Target, a putative septum-promoting GTP-binding protein from fungi (possibly one domain of it): MEKSIIIRNTEIIFSIWDLGGQKEFVSMLPLVCNEAVALLFTFDLTRKATLNNIKEWYRQARGMNKHAVPLLIGTKYDEFVRFSEKDQEEVTKQARKYARAMRAPLIFCSTAESINIQKIYKIVFAKAFDLECSIPEITETGAPILEYKYC

Starting design, a 71-residue minibinder: MKKITIYQIDLLKGKIYKREVLNEEEFKEVVKEFEKNPDYKNRELFDFKDKKGDPVYIPSYLPEDLKKFLQ

Computed backbone of the complex, before any changes:
Amino acid sequence: MEKSIIIRNTEIIFSIWDLGGQKEFVSMLPLVCNEAVALLFTFDLTRKATLNNIKEWYRQARGMNKHAVPLLIGTKYDEFVRFSEKDQEEVTKQARKYARAMRAPLIFCSTAESINIQKIYKIVFAKAFDLECSIPEITETGAPILEYKYC
Amino acid sequence: MKKITIYQIDLLKGKIYKREVLNEEEFKEVVKEFEKNPDYKNRELFDFKDKKGDPVYIPSYLPEDLKKFLQ
Repeated sequence: MEKSIIIRNTEIIFSIWDLGGQKEFVSMLPLVCNEAVALLFTFDLTRKATLNNIKEWYRQARGMNKHAVPLLIGTKYDEFVRFSEKDQEEVTKQARKYARAMRAPLIFCSTAESINIQKIYKIVFAKAFDLECSIPEITETGAPILEYKYC
Repeated sequence: MKKITIYQIDLLKGKIYKREVLNEEEFKEVVKEFEKNPDYKNRELFDFKDKKGDPVYIPSYLPEDLKKFLQ
């Protein structure tokens, strides 16, 4: 297999979403996105507004790279788990809707508690190399979501 | 003939090297190379299967590499 993989997706995707979705970061996409094998679209689980921006960023990133594997990553799960059950259900439902439309795996993670961090790499590699992945999904609302088999 | 595929990823060069080994003894020699190489020290091989069920190995990345960009 002769696929070239460039692991710069965190640099590209992280810059777009961690800086509040400002236009200035969108203009940097063309320089970096063209060579990416995977695009990580990250949002802050504790700030629902960051999820609202993902549809526009996906359109722009996909316009520049139509072959990269997209992933939808919700960060700060360790804080999100303390939200009310109703608020968690609302964010999770919306995140699933976007992930399904993007045909992208949905992963909730926490850097503070190292939740699902290594699994992001595994899923990226499995999708990029067209390999079977046996990681058990986590689909219950309130748990650290890991859904990837539908795409 | 049963093959074990190992991908070696050089992030600095943006290159992927494919290596195929024919048996467990050769695989152990590759693991020894990883243990001695600073670029791969303390890295594990993620094990996957291709569509035929044959094993494929890809080096794990340290969580800190990804945490840096997620936080």

The starting site centred on a target helix bearing Y121, K122, F125 and F129, and on the following loop, D130 to E132. The binder met it mainly with nonpolar strand residues and its second helix. Nothing was measured in the laboratory: all structures were computed, and each effect was judged from a model's rating of the interface. All replacements were in the binder.

Round 1 changed I to V at position 9, which lay against target F125, and L to Y at position 66, a helix residue touching target I117 and Y121. The variant outperformed the starting design in silico and became the current lead. In a shifted pose, V9 still met F125, Y66 kept only Y121, and binder D47 gained a salt bridge to target K122. Pairing the tyrosine rings may have helped, but neither replacement was tested alone.

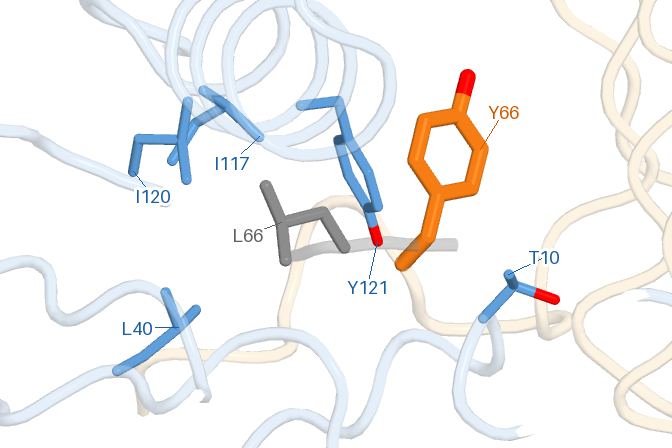
L to Y at position 66 near target I117 and Y121, with the old side chain gray, the new one orange and target residues blue. Only one of the repeated predictions is pictured each time, with dashes for its possible hydrogen bonds; the text counts only contacts that most of the models share.

Round 2 replaced R with Y at position 19, salt-bridged to target E2, and L with T at position 70, which contacted target I117. Binding was predicted to be weaker than the lead's. The pose moved, leaving Y19 against target K3 and T70 grazing target V26. Losing a charge pair and a nonpolar contact probably cost more than these gave back.

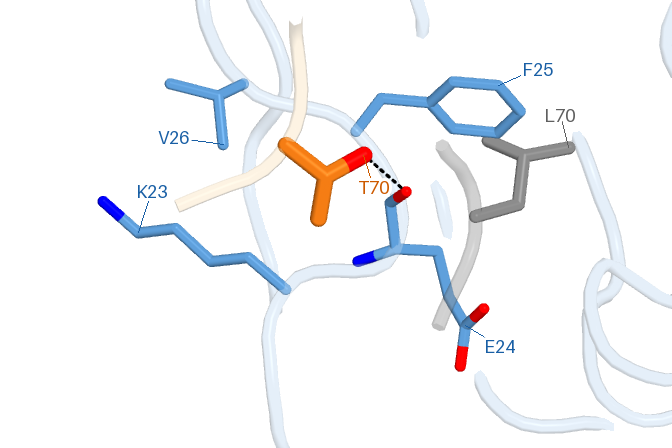
L to T at position 70 near target F25 and V26, with the old binder overlaid on the new pose.

Round 3 combined I to L at position 16 (touching target T10 and F129), D to A at position 50 (brushing target L131 and E132) and Y to M at position 66 (on target Y121). It underperformed the lead by a wide margin in silico. No reliable pose emerged, though altered branching beside F129 or the missing ring beside Y121 could have been responsible.

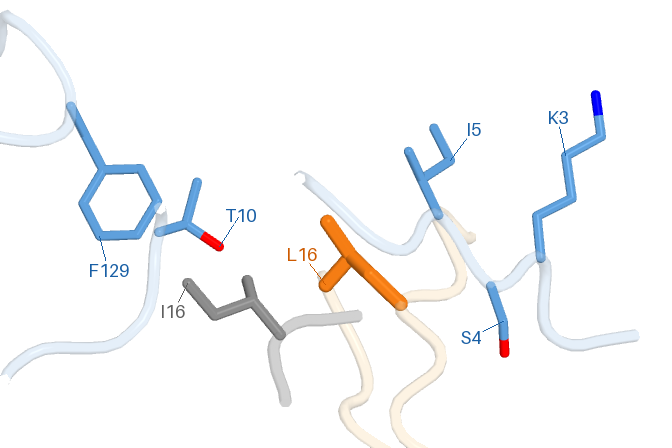
I to L at position 16, overlaid on the lead's pose, near target T10 and F129.

In round 4, E became Y at position 44, F became V at position 48, and I became L at position 58. E44 had hydrogen-bonded to target Q118, F48 had covered target K122, F125, A126 and L131, and I58 had met target F125 and F129. Far weaker binding was predicted, and the model could not place the binder with confidence. Valine was plausibly unable to cover the same surface as phenylalanine.

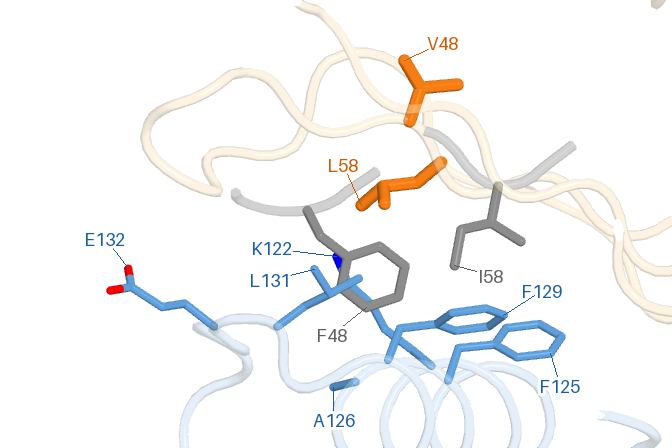
F to V at position 48 and I to L at position 58, overlaid on the lead's pose, near target F125, F129 and L131.

Round 5 changed Y to Q at position 7 and I to M at position 16, both on target F129, plus R to N at position 19, paired with target E2. In silico, this greatly underperformed the lead. The pose was uncertain; giving up an aromatic ring, a branched side chain and a charge together may have loosened these strands from the target.

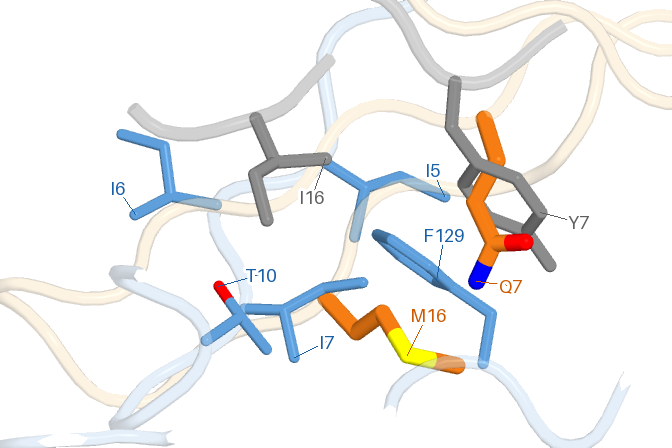
I to M at position 16 and Y to Q at position 7, overlaid on the lead's pose, near target T10 and F129.

Round 6 paired D to K at position 50, at the fringe of target L131 and E132, with I to L at position 58, on target F125 and F129. The variant was predicted to bind much more weakly and had no dependable pose. Leucine at 58 recurred from round 4, suggesting that isoleucine's shape mattered, although the charge reversal could also have contributed.

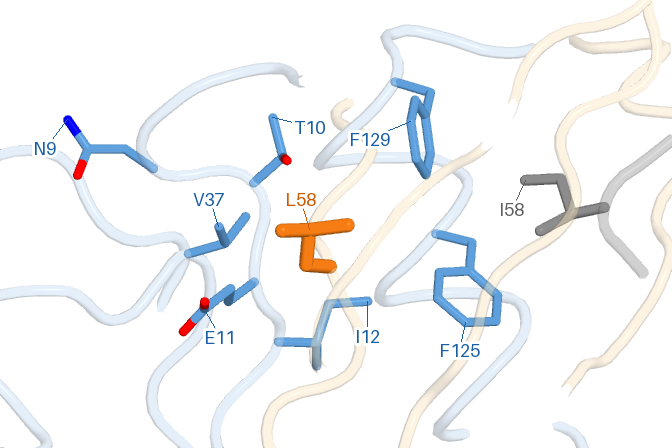
I to L at position 58, overlaid on the lead's pose, near target F125 and F129.

Round 7 introduced I to K at position 16, beside target T10 and F129, and F to K at position 46, which spanned target Q118, Y121, K122 and F125. It heavily underperformed in silico, with no trustworthy placement. Both charges would have faced largely nonpolar surface, and K46 might also have repelled target K122.

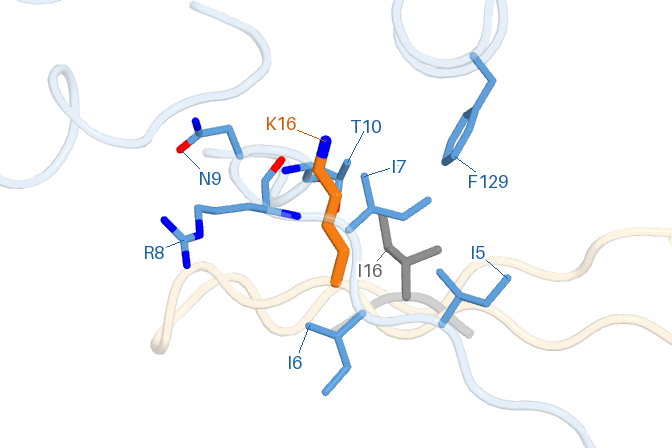
I to K at position 16, overlaid on the lead's pose, near target I7, T10 and F129.

Round 8 changed I to V at position 16 (on target T10 and F129), D to S at position 50 (brushing target L131 and E132) and L to I at position 62 (on target Y121). Tighter binding was predicted, and all three were carried into a new lead. The pose shifted: V16 met target I5 and F129, S50 stayed peripheral, and I62 retained Y121. Binder Y66 traded its packing on Y121 for a hydrogen bond involving the backbone. Compact valine may have fitted better, but its contribution was not isolated.

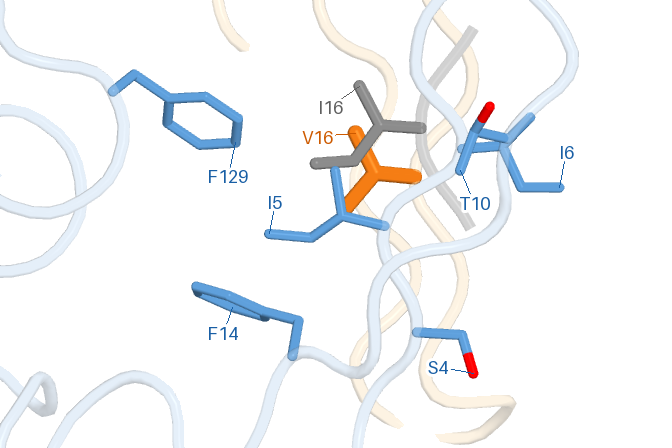
I to V at position 16 near target I5, T10 and F129.

Round 9 made L to P at position 11 (on target F14 and I16), E to P at position 44 (grazing target Q118) and F to M at position 69 (on target D18). The result underperformed the current lead severely in silico. Neither proline held a consistent contact, M69 moved to target I16 and W17, and binder V9 lost target F129. The rigid prolines may have reshaped their loops.

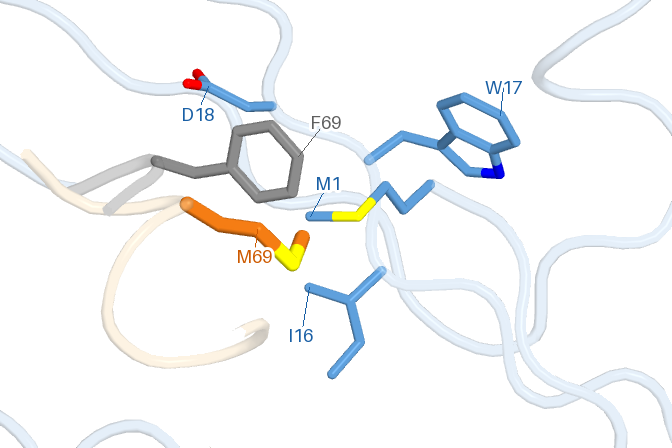
F to M at position 69 near target I16, W17 and D18.

In round 10, Y became L at position 7, K became H at position 49, and V became M at position 56. Y7 and V56 had touched target F129 and L131 respectively, while K49 paired backbone to backbone with target E132. Predicted binding fell steeply, and no pose was convincing. Leucine may have substituted poorly for a ring against F129, or methionine may have crowded L131.

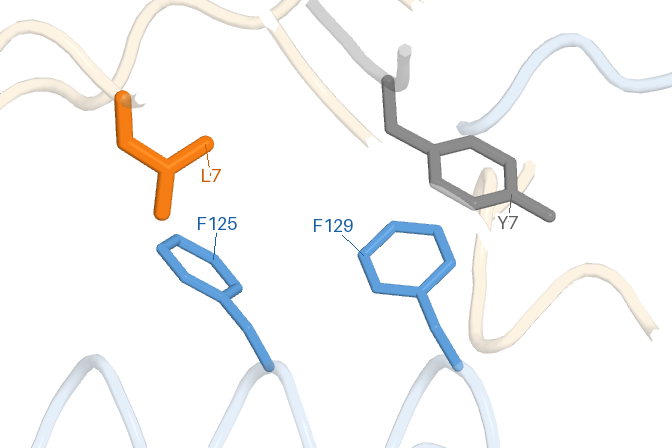
Y to L at position 7, overlaid on the lead's pose, near target F125 and F129.

Round 11 combined F to N at position 46 (along the target helix from Q118 to F125), V to I at position 56 (on target L131) and F to M at position 69 (on target D18). Much weaker binding was predicted, without a settled pose. Small, polar asparagine probably could not supply the broad contact of F46, though the other replacements remained suspects.

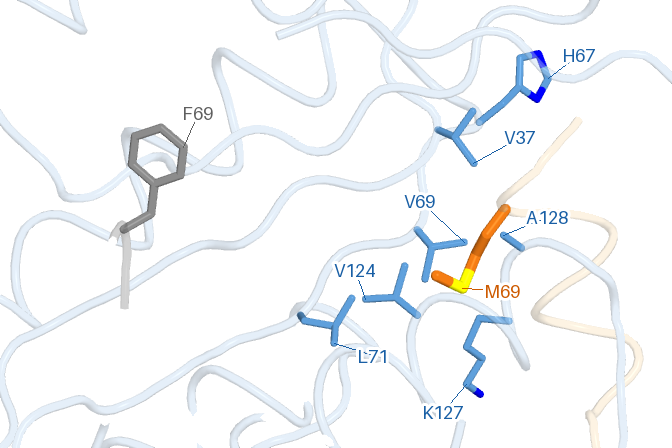
F to M at position 69, overlaid on the lead's pose, near target V69, L71 and V124.

Round 12 changed Y to F at position 7, on target F129, and V back to I at position 16, on target I5 and F129. The pair underperformed the lead sharply in silico and left the pose unresolved. The earlier contacts did not explain so large an effect from losing a hydroxyl and adding a methyl, especially as previous leads had carried I16.

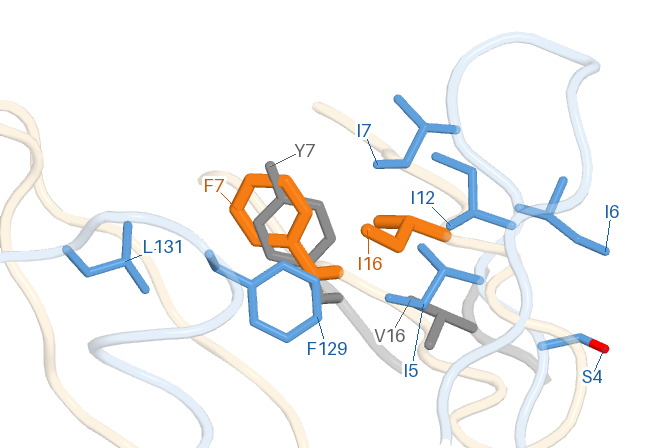
V to I at position 16 and Y to F at position 7, overlaid on the lead's pose, near target I5 and F129.

Round 13 joined L to F at position 11, touching target F14 and I16, with F to N at position 46, on target Q118, Y121, K122 and F125. This variant was predicted to bind far more weakly and could not be placed reliably. With round 11, it pointed to N46 as a likely liability, leaving the effect of F11 unknown.

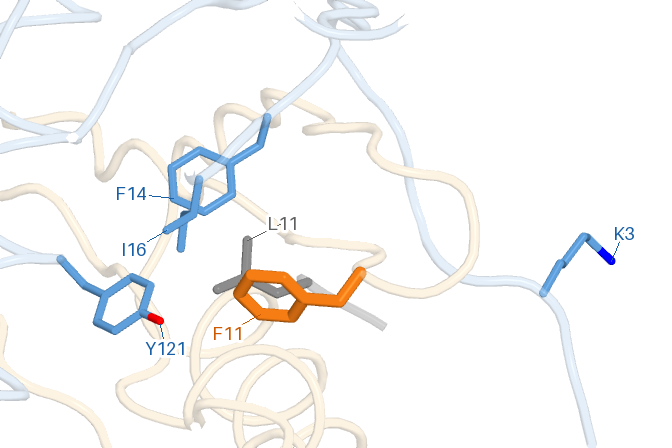
L to F at position 11 near target F14, I16 and Y121.

Round 14 changed F to M at position 48, over target K122, F125, A126 and L131, and I back to L at position 62, on target Y121. In silico it underperformed markedly, yielding no credible pose. Earlier leads had tolerated L62, so exchanging a flat ring for flexible methionine seemed the likelier cause.

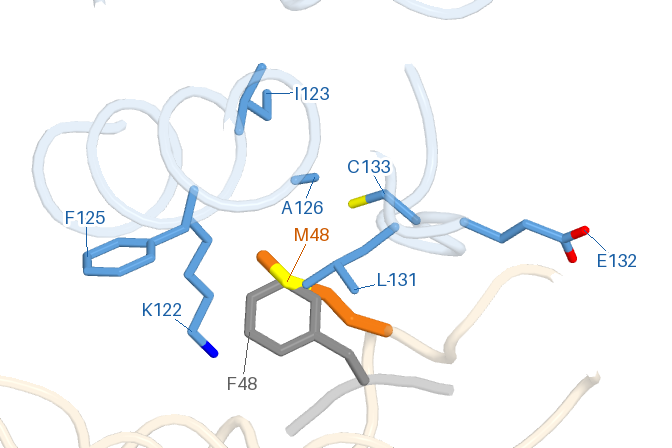
F to M at position 48 near target K122, F125, A126 and L131.

Round 15 made I to R at position 58, against target F125 and F129, and Q to F at position 71, against target T111. A large loss of binding was predicted, and the placement was doubtful. Long, charged arginine presumably fitted badly where compact isoleucine had met two rings.

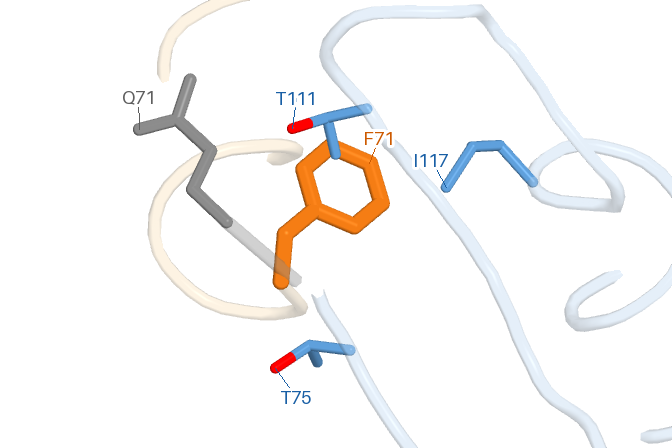
Q to F at position 71, overlaid on the lead's pose, near target T75, T111 and I117.

Round 16 changed Y to W at position 17, on target I6, and K to R at position 49, backbone-paired with target E132. It outperformed the current lead in silico and took its place. Both contacts persisted in a shifted pose, while binder L11 gained target F125, binder V16 gained target I12, and binder F46 lost target Y121. The larger ring may have covered I6 better, but the credit could not be divided.

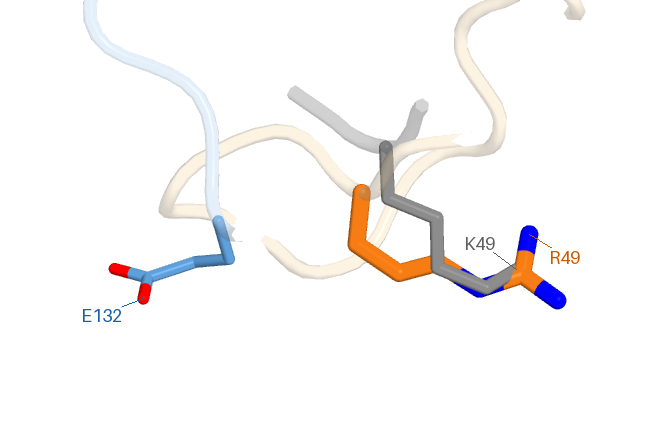
K to R at position 49 beside target E132.

Round 17 combined W back to Y at position 17 (on target I6), E to D at position 20 (skimming target K3 and I5) and F to Y at position 48 (on target K122, F125, A126 and L131). Predicted binding was far weaker than the lead's, with no firm pose. As earlier leads had carried Y17, an added hydroxyl in the mostly nonpolar surroundings of position 48 was a plausible cause.

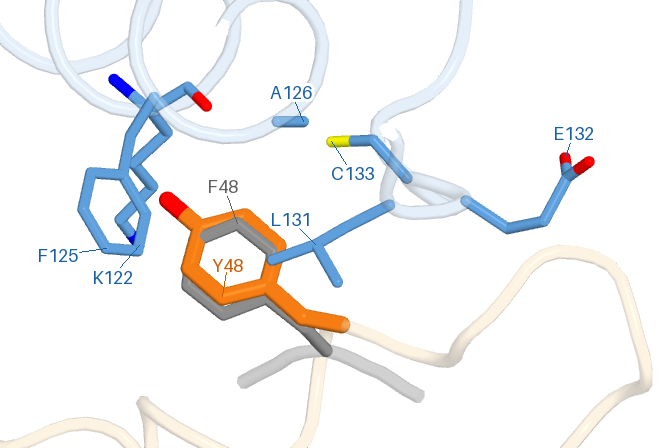
F to Y at position 48 near target F125, A126 and L131.

Round 18 changed K to E at position 15, grazing target T10, and L to F at position 70, nestled among target I73, I117, I120 and Y121. The variant underperformed substantially in silico and gave no secure pose. The ring may have been too bulky for that pocket, though the charge reversal was not tested separately.

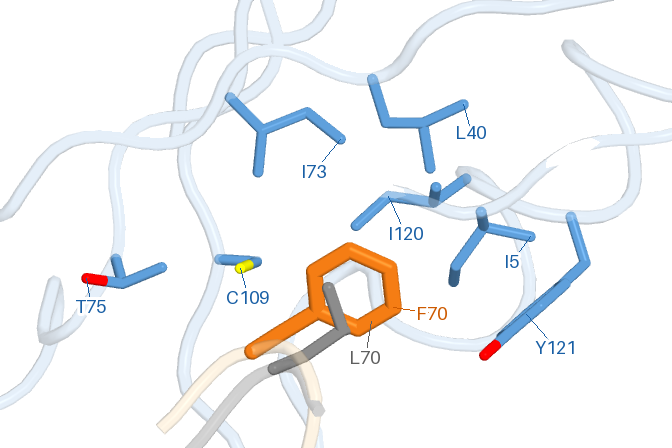
L to F at position 70, overlaid on the lead's pose, near target I73, I120 and Y121.

The best design came from round 16 and carried V9, V16, W17, R49, S50, I62 and Y66. It far outperformed the start in silico, with a confidently predicted interface.

Final design: MKKITIYQVDLLKGKVWKREVLNEEEFKEVVKEFEKNPDYKNRELFDFRSKKGDPVYIPSYIPEDYKKFLQ

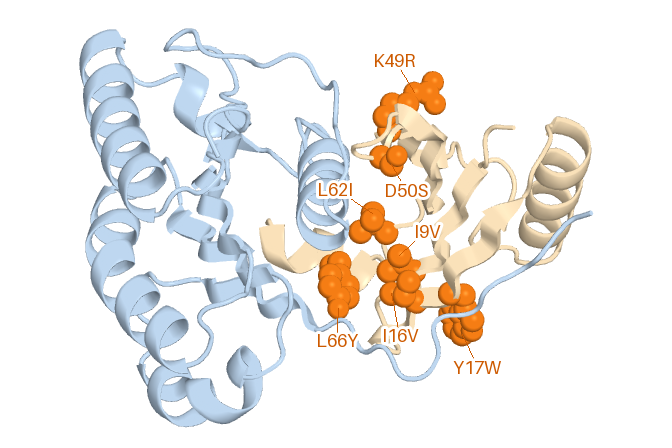
The final complex, with the target pale blue, the binder pale orange and side chains differing from the start as orange spheres.

Although replacements were only tested in groups, the predictions favored a closely fitted nonpolar face over target F125 and F129. This drew on phenylalanines at binder positions 46 and 48, tyrosine at 7, leucine at 11, and compact branched residues at 9, 16 and 58. Binder V56 covered target L131, I62 and Y66 met target Y121, and L70 sat among target I73, I117 and I120. At the edges, the favored design placed W17 on target I6, backbone hydrogen bonds from G14, K18 and R49 to target I12, I6 and E132, and salt bridges from D47 to target K122 and from K51 to target D130 and E132. The predictions disfavored variants with charged or polar side chains in the nonpolar face, prolines in the contacting loops, or a resized residue at 70. Even conservative replacements at 7, 48 and 58 appeared only in variants predicted to bind far more weakly.